The surface this nanobody covers is mostly loops, along with a little strand and a stretch of helix. It belongs to a DUF192 domain-containing protein from an Altiarchaeales archaeon, and it mixes prolines and other nonpolar side chains with acidic groups and exposed backbone.

The target sequence: MPELPEGKTIVINENTYEVSFAETGMELMTGLKGVASLDPYAAMLFDFGMIMEVIMTPKGCLIPLDVAFISGDGKVEEIKTLDPANGFTQSSSMRVRYALEAPVGFFEQNGISVGDTISNL

The starting nanobody: EVQLVESGGGLVQAGGSLRLSCAASGFTFSSYAMYWYRQAPGKQRVVVASILSSGSTFYSNSVKGRFTISRDNAKNTVYLQMNSLKPEDTAVYYCARFELSNGRGSMHWGQGTQVTVSS

Folding the sequences together gives this model.
Amino acid sequence: MPELPEGKTIVINENTYEVSFAETGMELMTGLKGVASLDPYAAMLFDFGMIMEVIMTPKGCLIPLDVAFISGDGKVEEIKTLDPANGFTQSSSMRVRYALEAPVGFFEQNGISVGDTISNL
Amino acid sequence: EVQLVESGGGLVQAGGSLRLSCAASGFTFSSYAMYWYRQAPGKQRVVVASILSSGSTFYSNSVKGRFTISRDNAKNTVYLQMNSLKPEDTAVYYCARFELSNGRGSMHWGQGTQVTVSS
Repeated sequence: MPELPEGKTIVINENTYEVSFAETGMELMTGLKGVASLDPYAAMLFDFGMIMEVIMTPKGCLIPLDVAFISGDGKVEEIKTLDPANGFTQSSSMRVRYALEAPVGFFEQNGISVGDTISNL
Repeated sequence: EVQLVESGGGLVQAGGSLRLSCAASGFTFSSYAMYWYRQAPGKQRVVVASILSSGSTFYSNSVKGRFTISRDNAKNTVYLQMNSLKPEDTAVYYCARFELSNGRGSMHWGQGTQVTVSS
């Protein structure tokens, strides 16, 4: 199983989450490819290091994922699904700094919606 | 105590069908996405299908079109209807849910049920 990047803690709606943290070029390109479980992390946080339009791919992913596109100030702008079975990429509709990928159902199960704020990014 | 108990496995001829069930207890079943994984001998455990609380479904490419995941929230049960079975489907099948505790994520697994597909 691929080794996940060392994690950090983020805060969403007053709850803390431990997330694997991708910030190097290699980590960002690898993402969750070949990963069947994020244990012990709740999700993977991508920090692109700048505000940009981003494209996320399900290619190489073993599980379906939801992705939240997050502004530089920590606002969840969009939540989309990355389904390996259909292979469609998902692009942010606006410039964002972060993406948060989690197993499908994560955002719904934890009451996380578009417009919510993530801190300690 | 969270419990997931799989049933319905067995020996079946290639081309046949089986229906797996997973009885869930100890949590608010209707609020959780549920997963079926399988583990073939000598292989890692991989996702086969998942179903959201909304009823939306996802399948791995190897089973899409042959397997159907469903849920009955009144019975706290998730199902996997497996049609057109192939020897490659031989595995222990696990029911699972994603859980979060103290900000950490993990999968909670059932005990598994063996499916053997003979040629």

Nothing here is measured: every structure and every effect on binding is a model's prediction. Residues are numbered sequentially along each chain, not by an antibody scheme. Each trial makes substitutions in the parent, the best design so far, which at first is the starting nanobody.

Trial 1 is F58D+G103A+R104D. In the binder's CDR2, F58 lies against target P64, T81, D83 and V104. In CDR3, G103 pairs backbones with target E18, while R104 forms a salt bridge to that glutamate and touches P40. The variant ranks worse and cannot be placed with confidence. Both new aspartates could face acidic target residues, so repulsion is plausible.

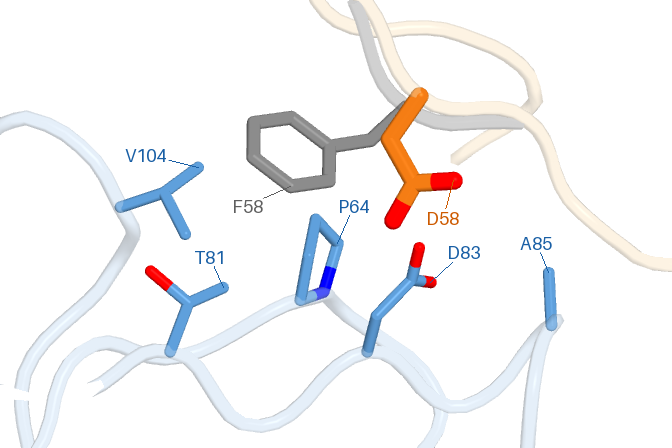
F58D overlaid on the parent's pose, with the old side chain gray, the new one orange, and target residues including P64, D83 and V104 blue. These views use one predicted model apiece and draw its polar contacts as dashes; some don't hold up in repeat predictions, and the text doesn't count them.

Trial 2, A33S+F58I+G105R, trades the same ring for isoleucine and alters two backbone hydrogen bonders: binder A33 meets target Q109, and binder G105 meets target P40. Predicted binding is reduced, with no reliable pose. Arginine may be too bulky where glycine brings the chains close.

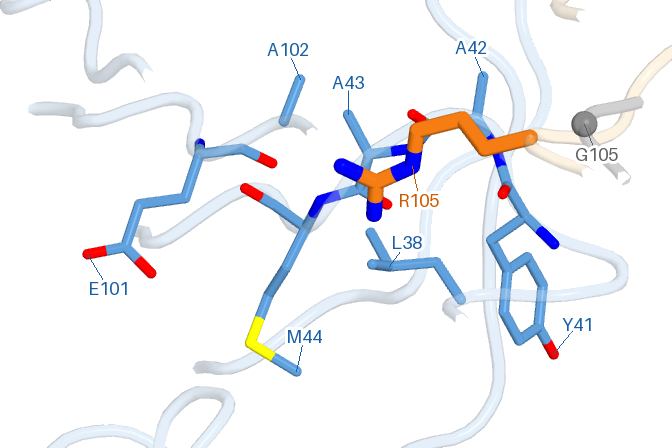
G105R overlaid on the parent's pose, near target L38, Y41 and A42.

Trial 3 tests F58D+R104D, replacing the ring against target P64 and V104 and the salt bridge to E18. It ranks worse, and its placement is uncertain. The two aspartates are therefore enough to hurt without G103A, though their separate costs are unknown.

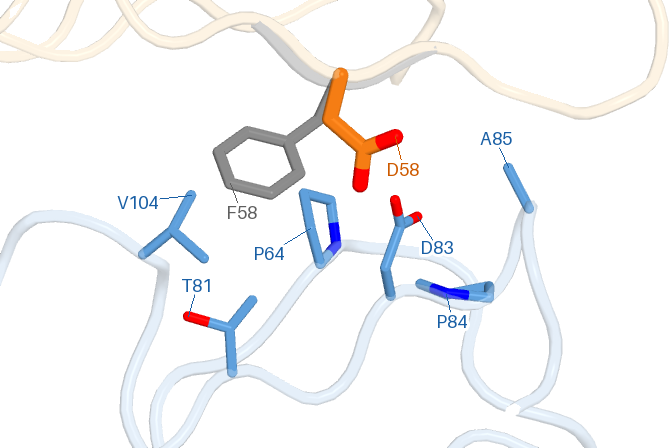
F58D on the parent's pose, among target P64, T81, D83 and V104.

In trial 4, S53H+F98G+G103K, binder S53 starts out hydrogen bonded to target E108, F98 rests against target A42, P103 and F106, and G103 pairs with target E18. Predicted binding drops and no clear complex emerges. Glycine at 98 probably leaves a nonpolar patch uncovered.

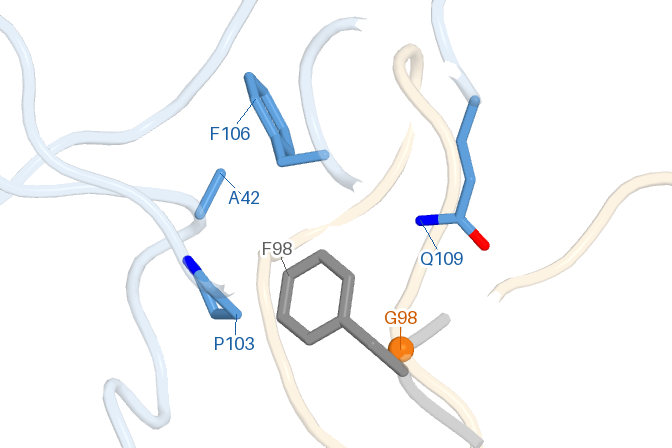
F98G beside target A42, P103, F106 and Q109.

Trial 5 is F58D+L100S+S106D. Besides the ring over target P64, it changes L100, which leans on target Y17, and S106, which grazes target D39. The design ranks below the parent, without a dependable pose. Losing two hydrophobic side chains while adding charge near target aspartates is a likely cause.

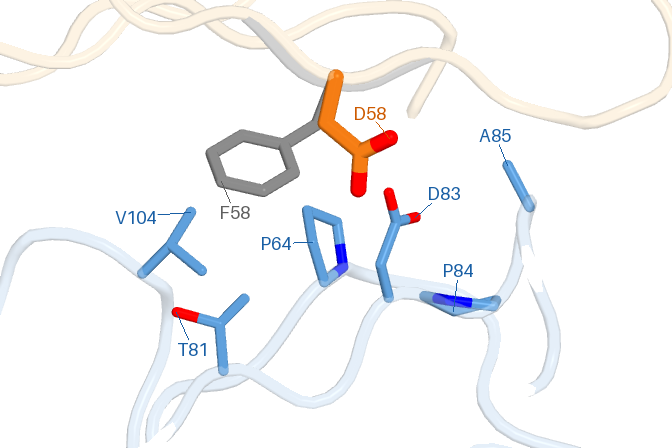
F58D superposed on the parent's pose, facing target P64, D83 and V104.

Trial 6, Y35R+S53T+S106T, involves Y35's hydrogen bond to the backbone of target V104, S53's to target E108, and S106's faint contact with target D39. Predicted binding is reduced, and the docking is unclear. The threonines are conservative, so suspicion falls on arginine, which brings a charge to a nonpolar area.

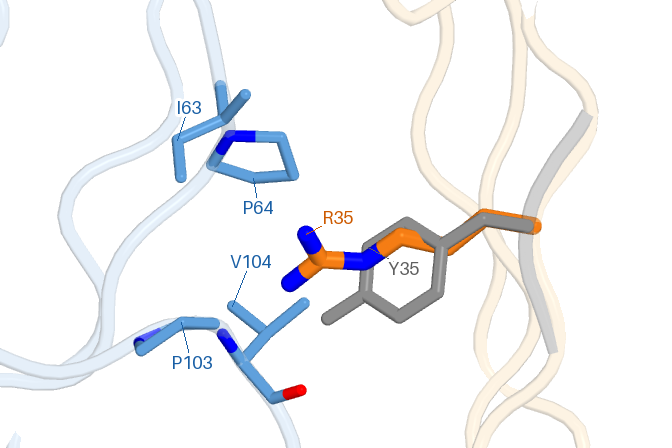
Y35R on the parent's pose, near target I63, P64, P103 and V104.

Trial 7 stays within CDR3 with L100M+G105V+M107L. The old residues respectively touch target Y17, pair backbones with P40 and skim S37. The result ranks worse and has no trustworthy pose. Branched valine may not tolerate the backbone shape that glycine adopts.

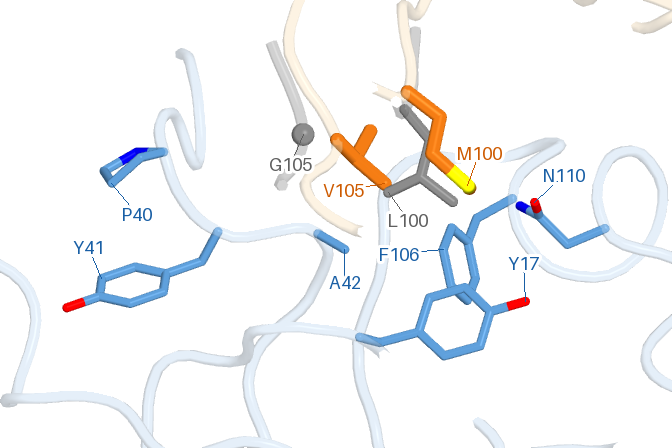
L100M and G105V on the parent's pose, with target Y17, P40 and Y41.

In trial 8, Y35P+S54F+S106T, the tyrosine bonded to target V104 changes along with serines that brush target E108 and D39. Predicted binding falls, leaving the placement unresolved. Proline cannot supply the tyrosine's hydrogen bond and may also distort the nanobody's own strand.

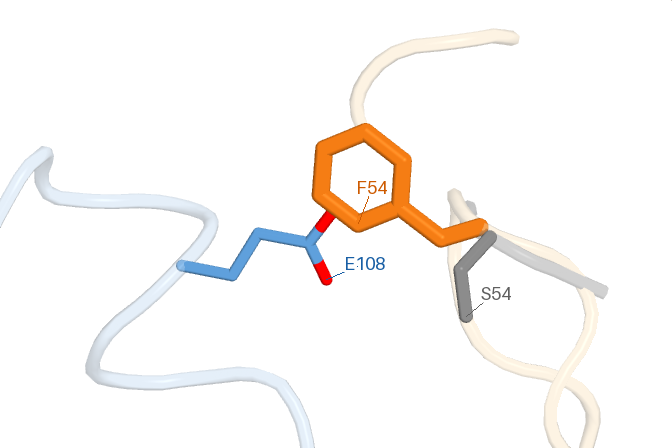
S54F overlaid on the parent's pose, next to target E108.

Trial 9 is L52F+S106D. Binder L52 sits against target V104, and S106 lies at the edge of target D39. This pair ranks worse, with no convincing complex. Crowding by the larger ring and repulsion between aspartates are both possible.

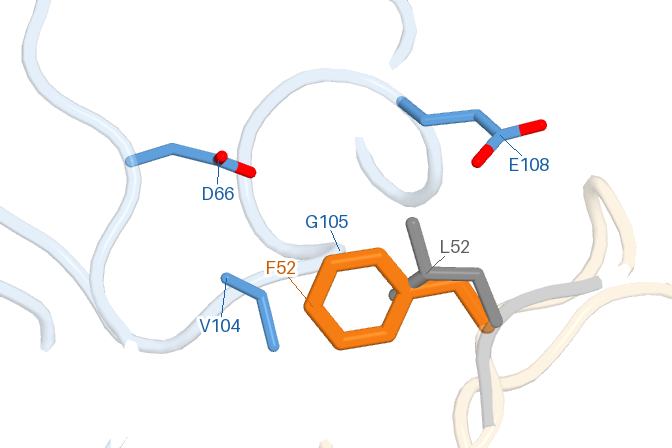
L52F on the parent's pose, near target V104, G105 and E108.

Trial 10, L52F+S101E, again replaces the leucine on target V104, now with a change at a serine that has no steady target contact. Predicted binding is about unchanged, and the parent stays. The nanobody adopts a different pose, with F52 against target P84 and A85 and its E101 still unpartnered, so the tie does not show that the ring fits the original site.

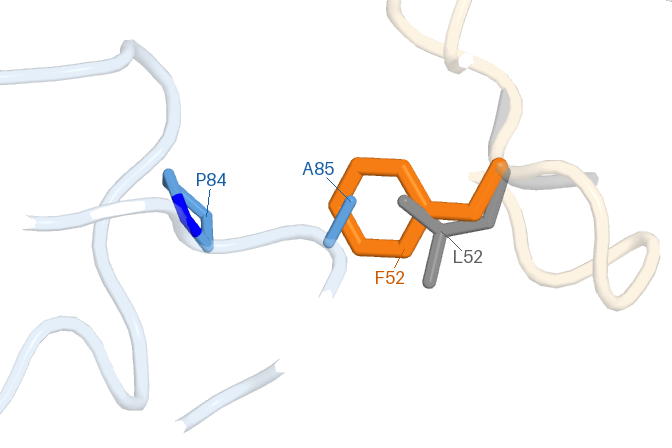
L52F by target P84 and A85, with the parent overlaid on the new pose.

Trial 11, F98V+S106D, shrinks the ring that covers target A42, P103 and F106 and puts a charge on the residue near target D39. It ranks worse and yields no credible pose. Valine may be too short, but S106D, present in two earlier losses, could equally be responsible.

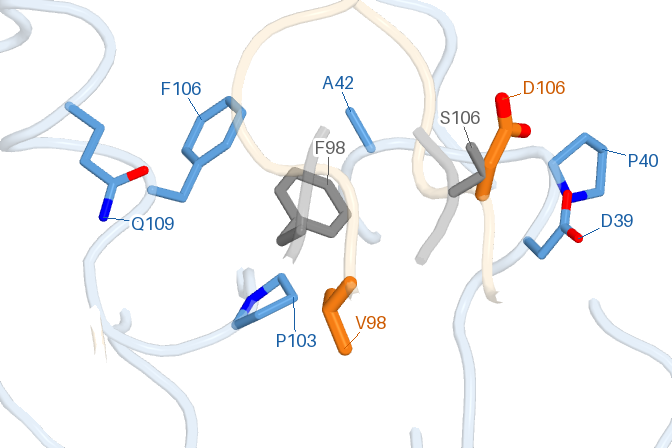
F98V and S106D with target D39, A42, P103 and F106.

Trial 12 is L100M+G103H+M107N, at residues that lean on target Y17, pair with the E18 backbone and graze S37. Predicted binding is reduced. No pose is firm enough for contacts to explain why, though histidine could restrict a loop that glycine keeps flexible.

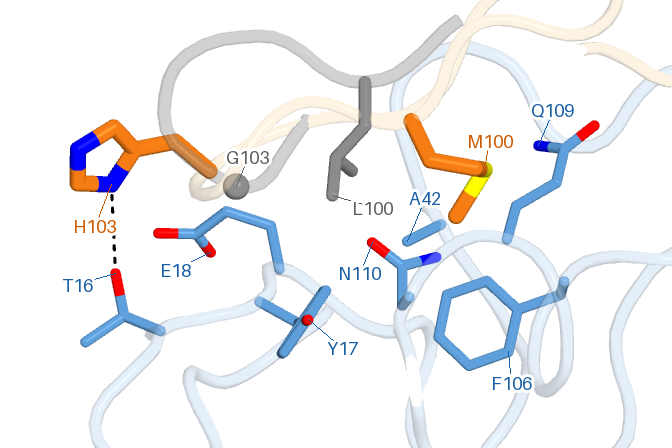
L100M and G103H near target T16, Y17 and E18.

Trial 13, F98L+L100A+S101E, changes the ring on target A42, P103 and F106, the leucine on target Y17, and the unpartnered serine. It ranks far better, and all three substitutions pass into the new parent.

L98 keeps contact with target P103 and F106, adds G105 and Q109, and hydrogen bonds to Q109 through its backbone. A100 only brushes target Q109 and N110, and binder E101 has no steady partner. Elsewhere, L52 gains contact with target G105 and S54 bonds to target E108, while F58 loses its packing against target D83 and R104 against target E18. Smaller side chains at 98 and 100 may let CDR3 settle against the helix, although no single substitution can be credited.

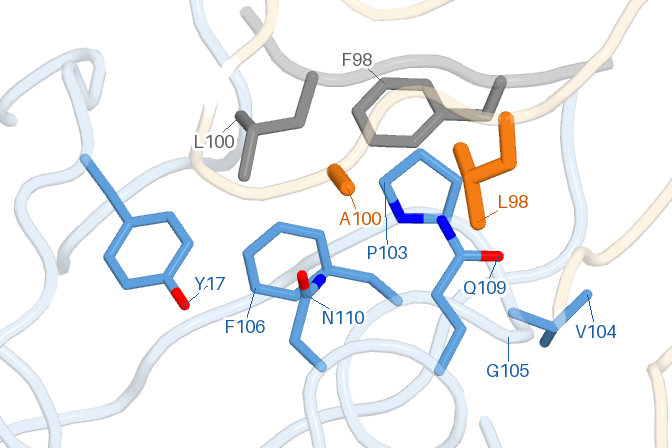
F98L and L100A with target Y17, P103, F106 and Q109.

Trial 14 is Y32F+A33S+L98R. All three old residues contact target Q109, and L98 also covers target P103, G105 and F106. Predicted binding is greatly reduced, and the model cannot settle on a pose. Burying arginine in leucine's nonpolar seat seems the likeliest problem.

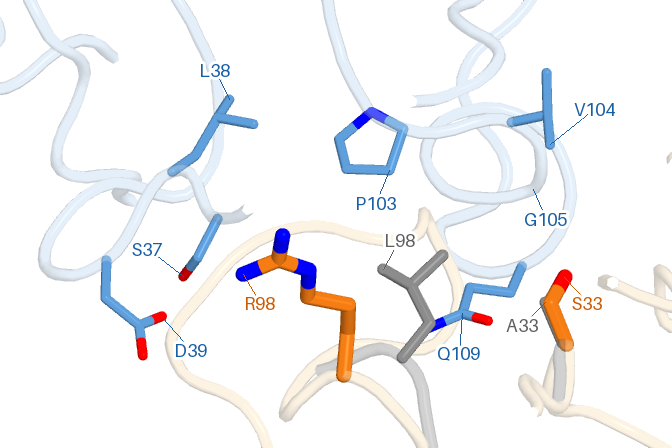
L98R and A33S on the parent's pose, with target D39, P103 and Q109.

Trial 15, S31D+S50T, alters two marginal contacts: S31 skims target Q109, and S50 skims target P64 and V104. Predicted binding is improved, and this becomes the parent. D31 remains peripheral, but T50 now rests against target V104, suggesting that its extra methyl group fills a small gap. Binder S106 also gains a backbone pairing with target Y41 and M107 reaches target P103, while S54's bond to target E108 disappears. Neither substitution is tested alone.

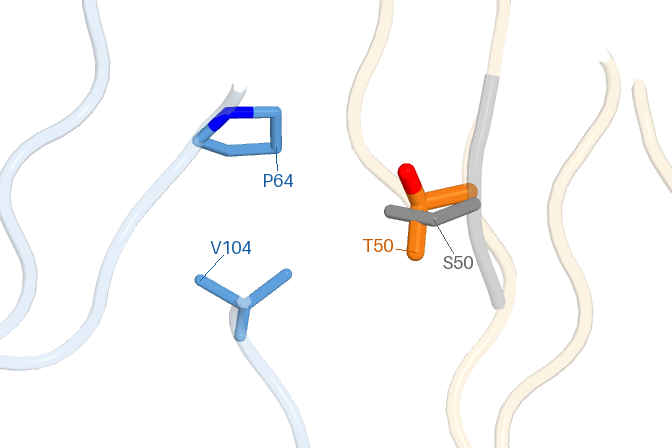
S50T beside target P64 and V104.

Trial 16 is L52F+F58D+L98V. Binder L52 and F58 both touch target V104, while L98 spans target P103, G105, F106 and Q109. The variant ranks far worse, with no reliable placement. Changing the size or charge of three hydrophobic contacts at once probably spoils the fit.

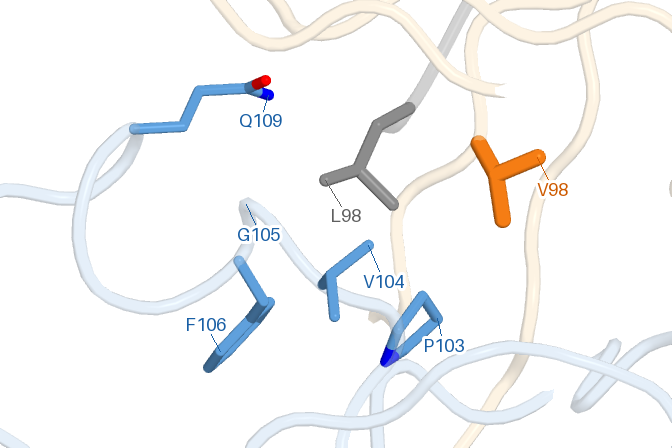
L98V on the parent's pose, facing target P103, F106 and Q109.

Trial 17, F58G+L98F, removes the ring that in this parent touches target P64, T81, D83 and V104, and reverts the leucine by target P103 and Q109. Predicted binding falls sharply and the pose is in doubt. Glycine would leave a broad patch bare, and the reversion may undo the fit at the helix.

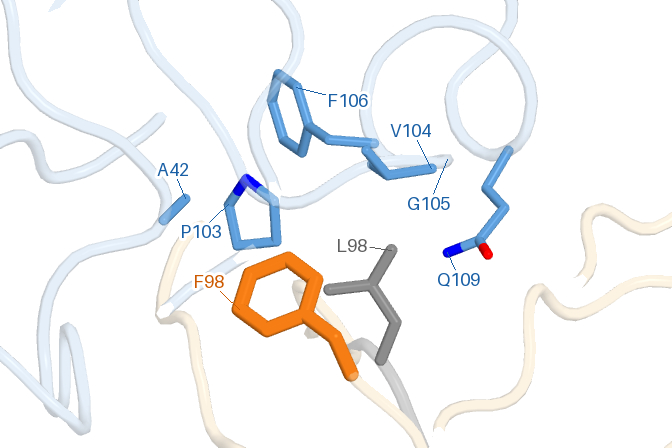
L98F among target A42, P103, F106 and Q109.

In trial 18, F58D+E101F+R104D, the ring on target P64 and V104 changes alongside binder E101, which now grazes target N110, and R104, which has no steady contact. It ranks far worse. The nanobody moves: D58 bonds to target T24, F101 lies against target L28, F48, M52 and V54, and D104 forms a salt bridge with target K33. These attractive-looking contacts apparently do not make up for the lost arrangement.

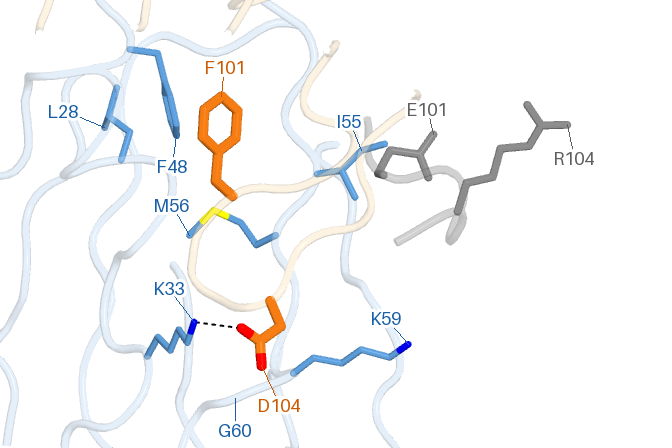
E101F and R104D near target L28, K33, F48 and K59, with the parent overlaid on the new pose.

Trial 19 is G105W+M107H. Binder G105 lightly contacts the target loop from D39 to A42, while M107 touches target P103 and bonds through its backbone to target D39. Predicted binding is much reduced, with no well-defined complex. Tryptophan probably lacks room beside the loop, and histidine may be a poor stand-in for methionine's flexible, nonpolar chain.

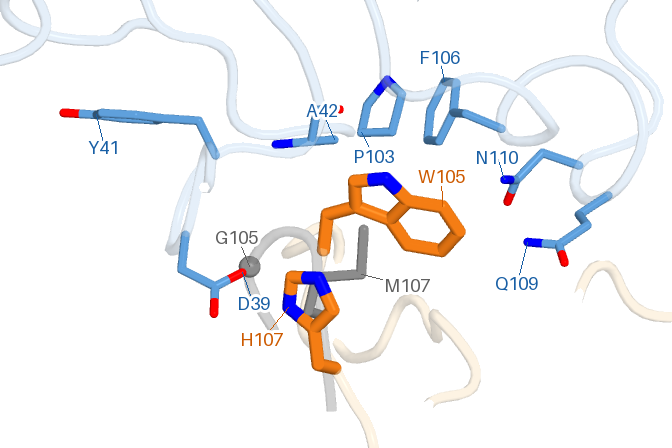
G105W and M107H with target D39, Y41, A42 and P103.

The best design is the one from trial 15, carrying S31D+S50T+F98L+L100A+S101E. It ranks far better than the start, and its interface is predicted with moderate confidence.

Its sequence: EVQLVESGGGLVQAGGSLRLSCAASGFTFSDYAMYWYRQAPGKQRVVVATILSSGSTFYSNSVKGRFTISRDNAKNTVYLQMNSLKPEDTAVYYCARLEAENGRGSMHWGQGTQVTVSS

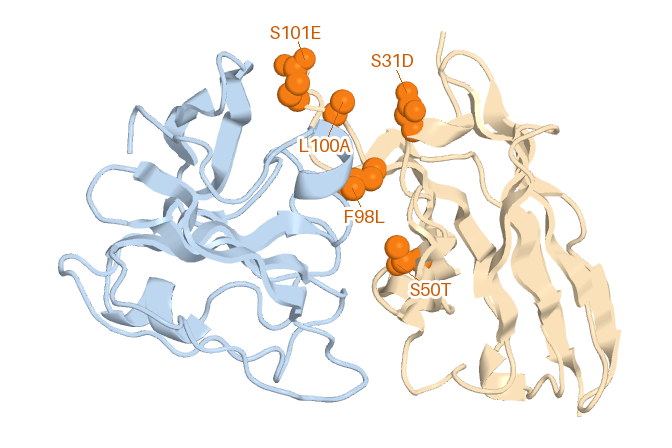
The final complex, with the target pale blue, the binder pale orange and the substituted side chains as orange spheres.

On this target, the predictions favor well-sized nonpolar cover for P64, P103, V104 and F106. The binder supplies it with leucine at 98, methionine at 107, and T50, L52 and the F58 ring gathered around target V104. A small residue at 100 accompanies the largest gain. Every variant lacking F58 ranks worse, although each also carries other changes.

Hydrogen bonds surround that core. Binder Y35, Y37 and N61 reach the target backbone at V104, A36 and A85, and S53 meets target E108. The backbones of binder 33 and 98 hold target Q109, while the small, neutral S106 ties into target L38, D39 and Y41. The starting salt bridge to target E18 appears dispensable.

Since substitutions always come in groups, the cautions are inferences. The predictions favor keeping aspartate away from binder 58 and 106, where the target is already acidic, keeping arginine out of 35 and 98, leaving glycine at binder 105, and giving 98 a hydrophobic side chain about the size of leucine.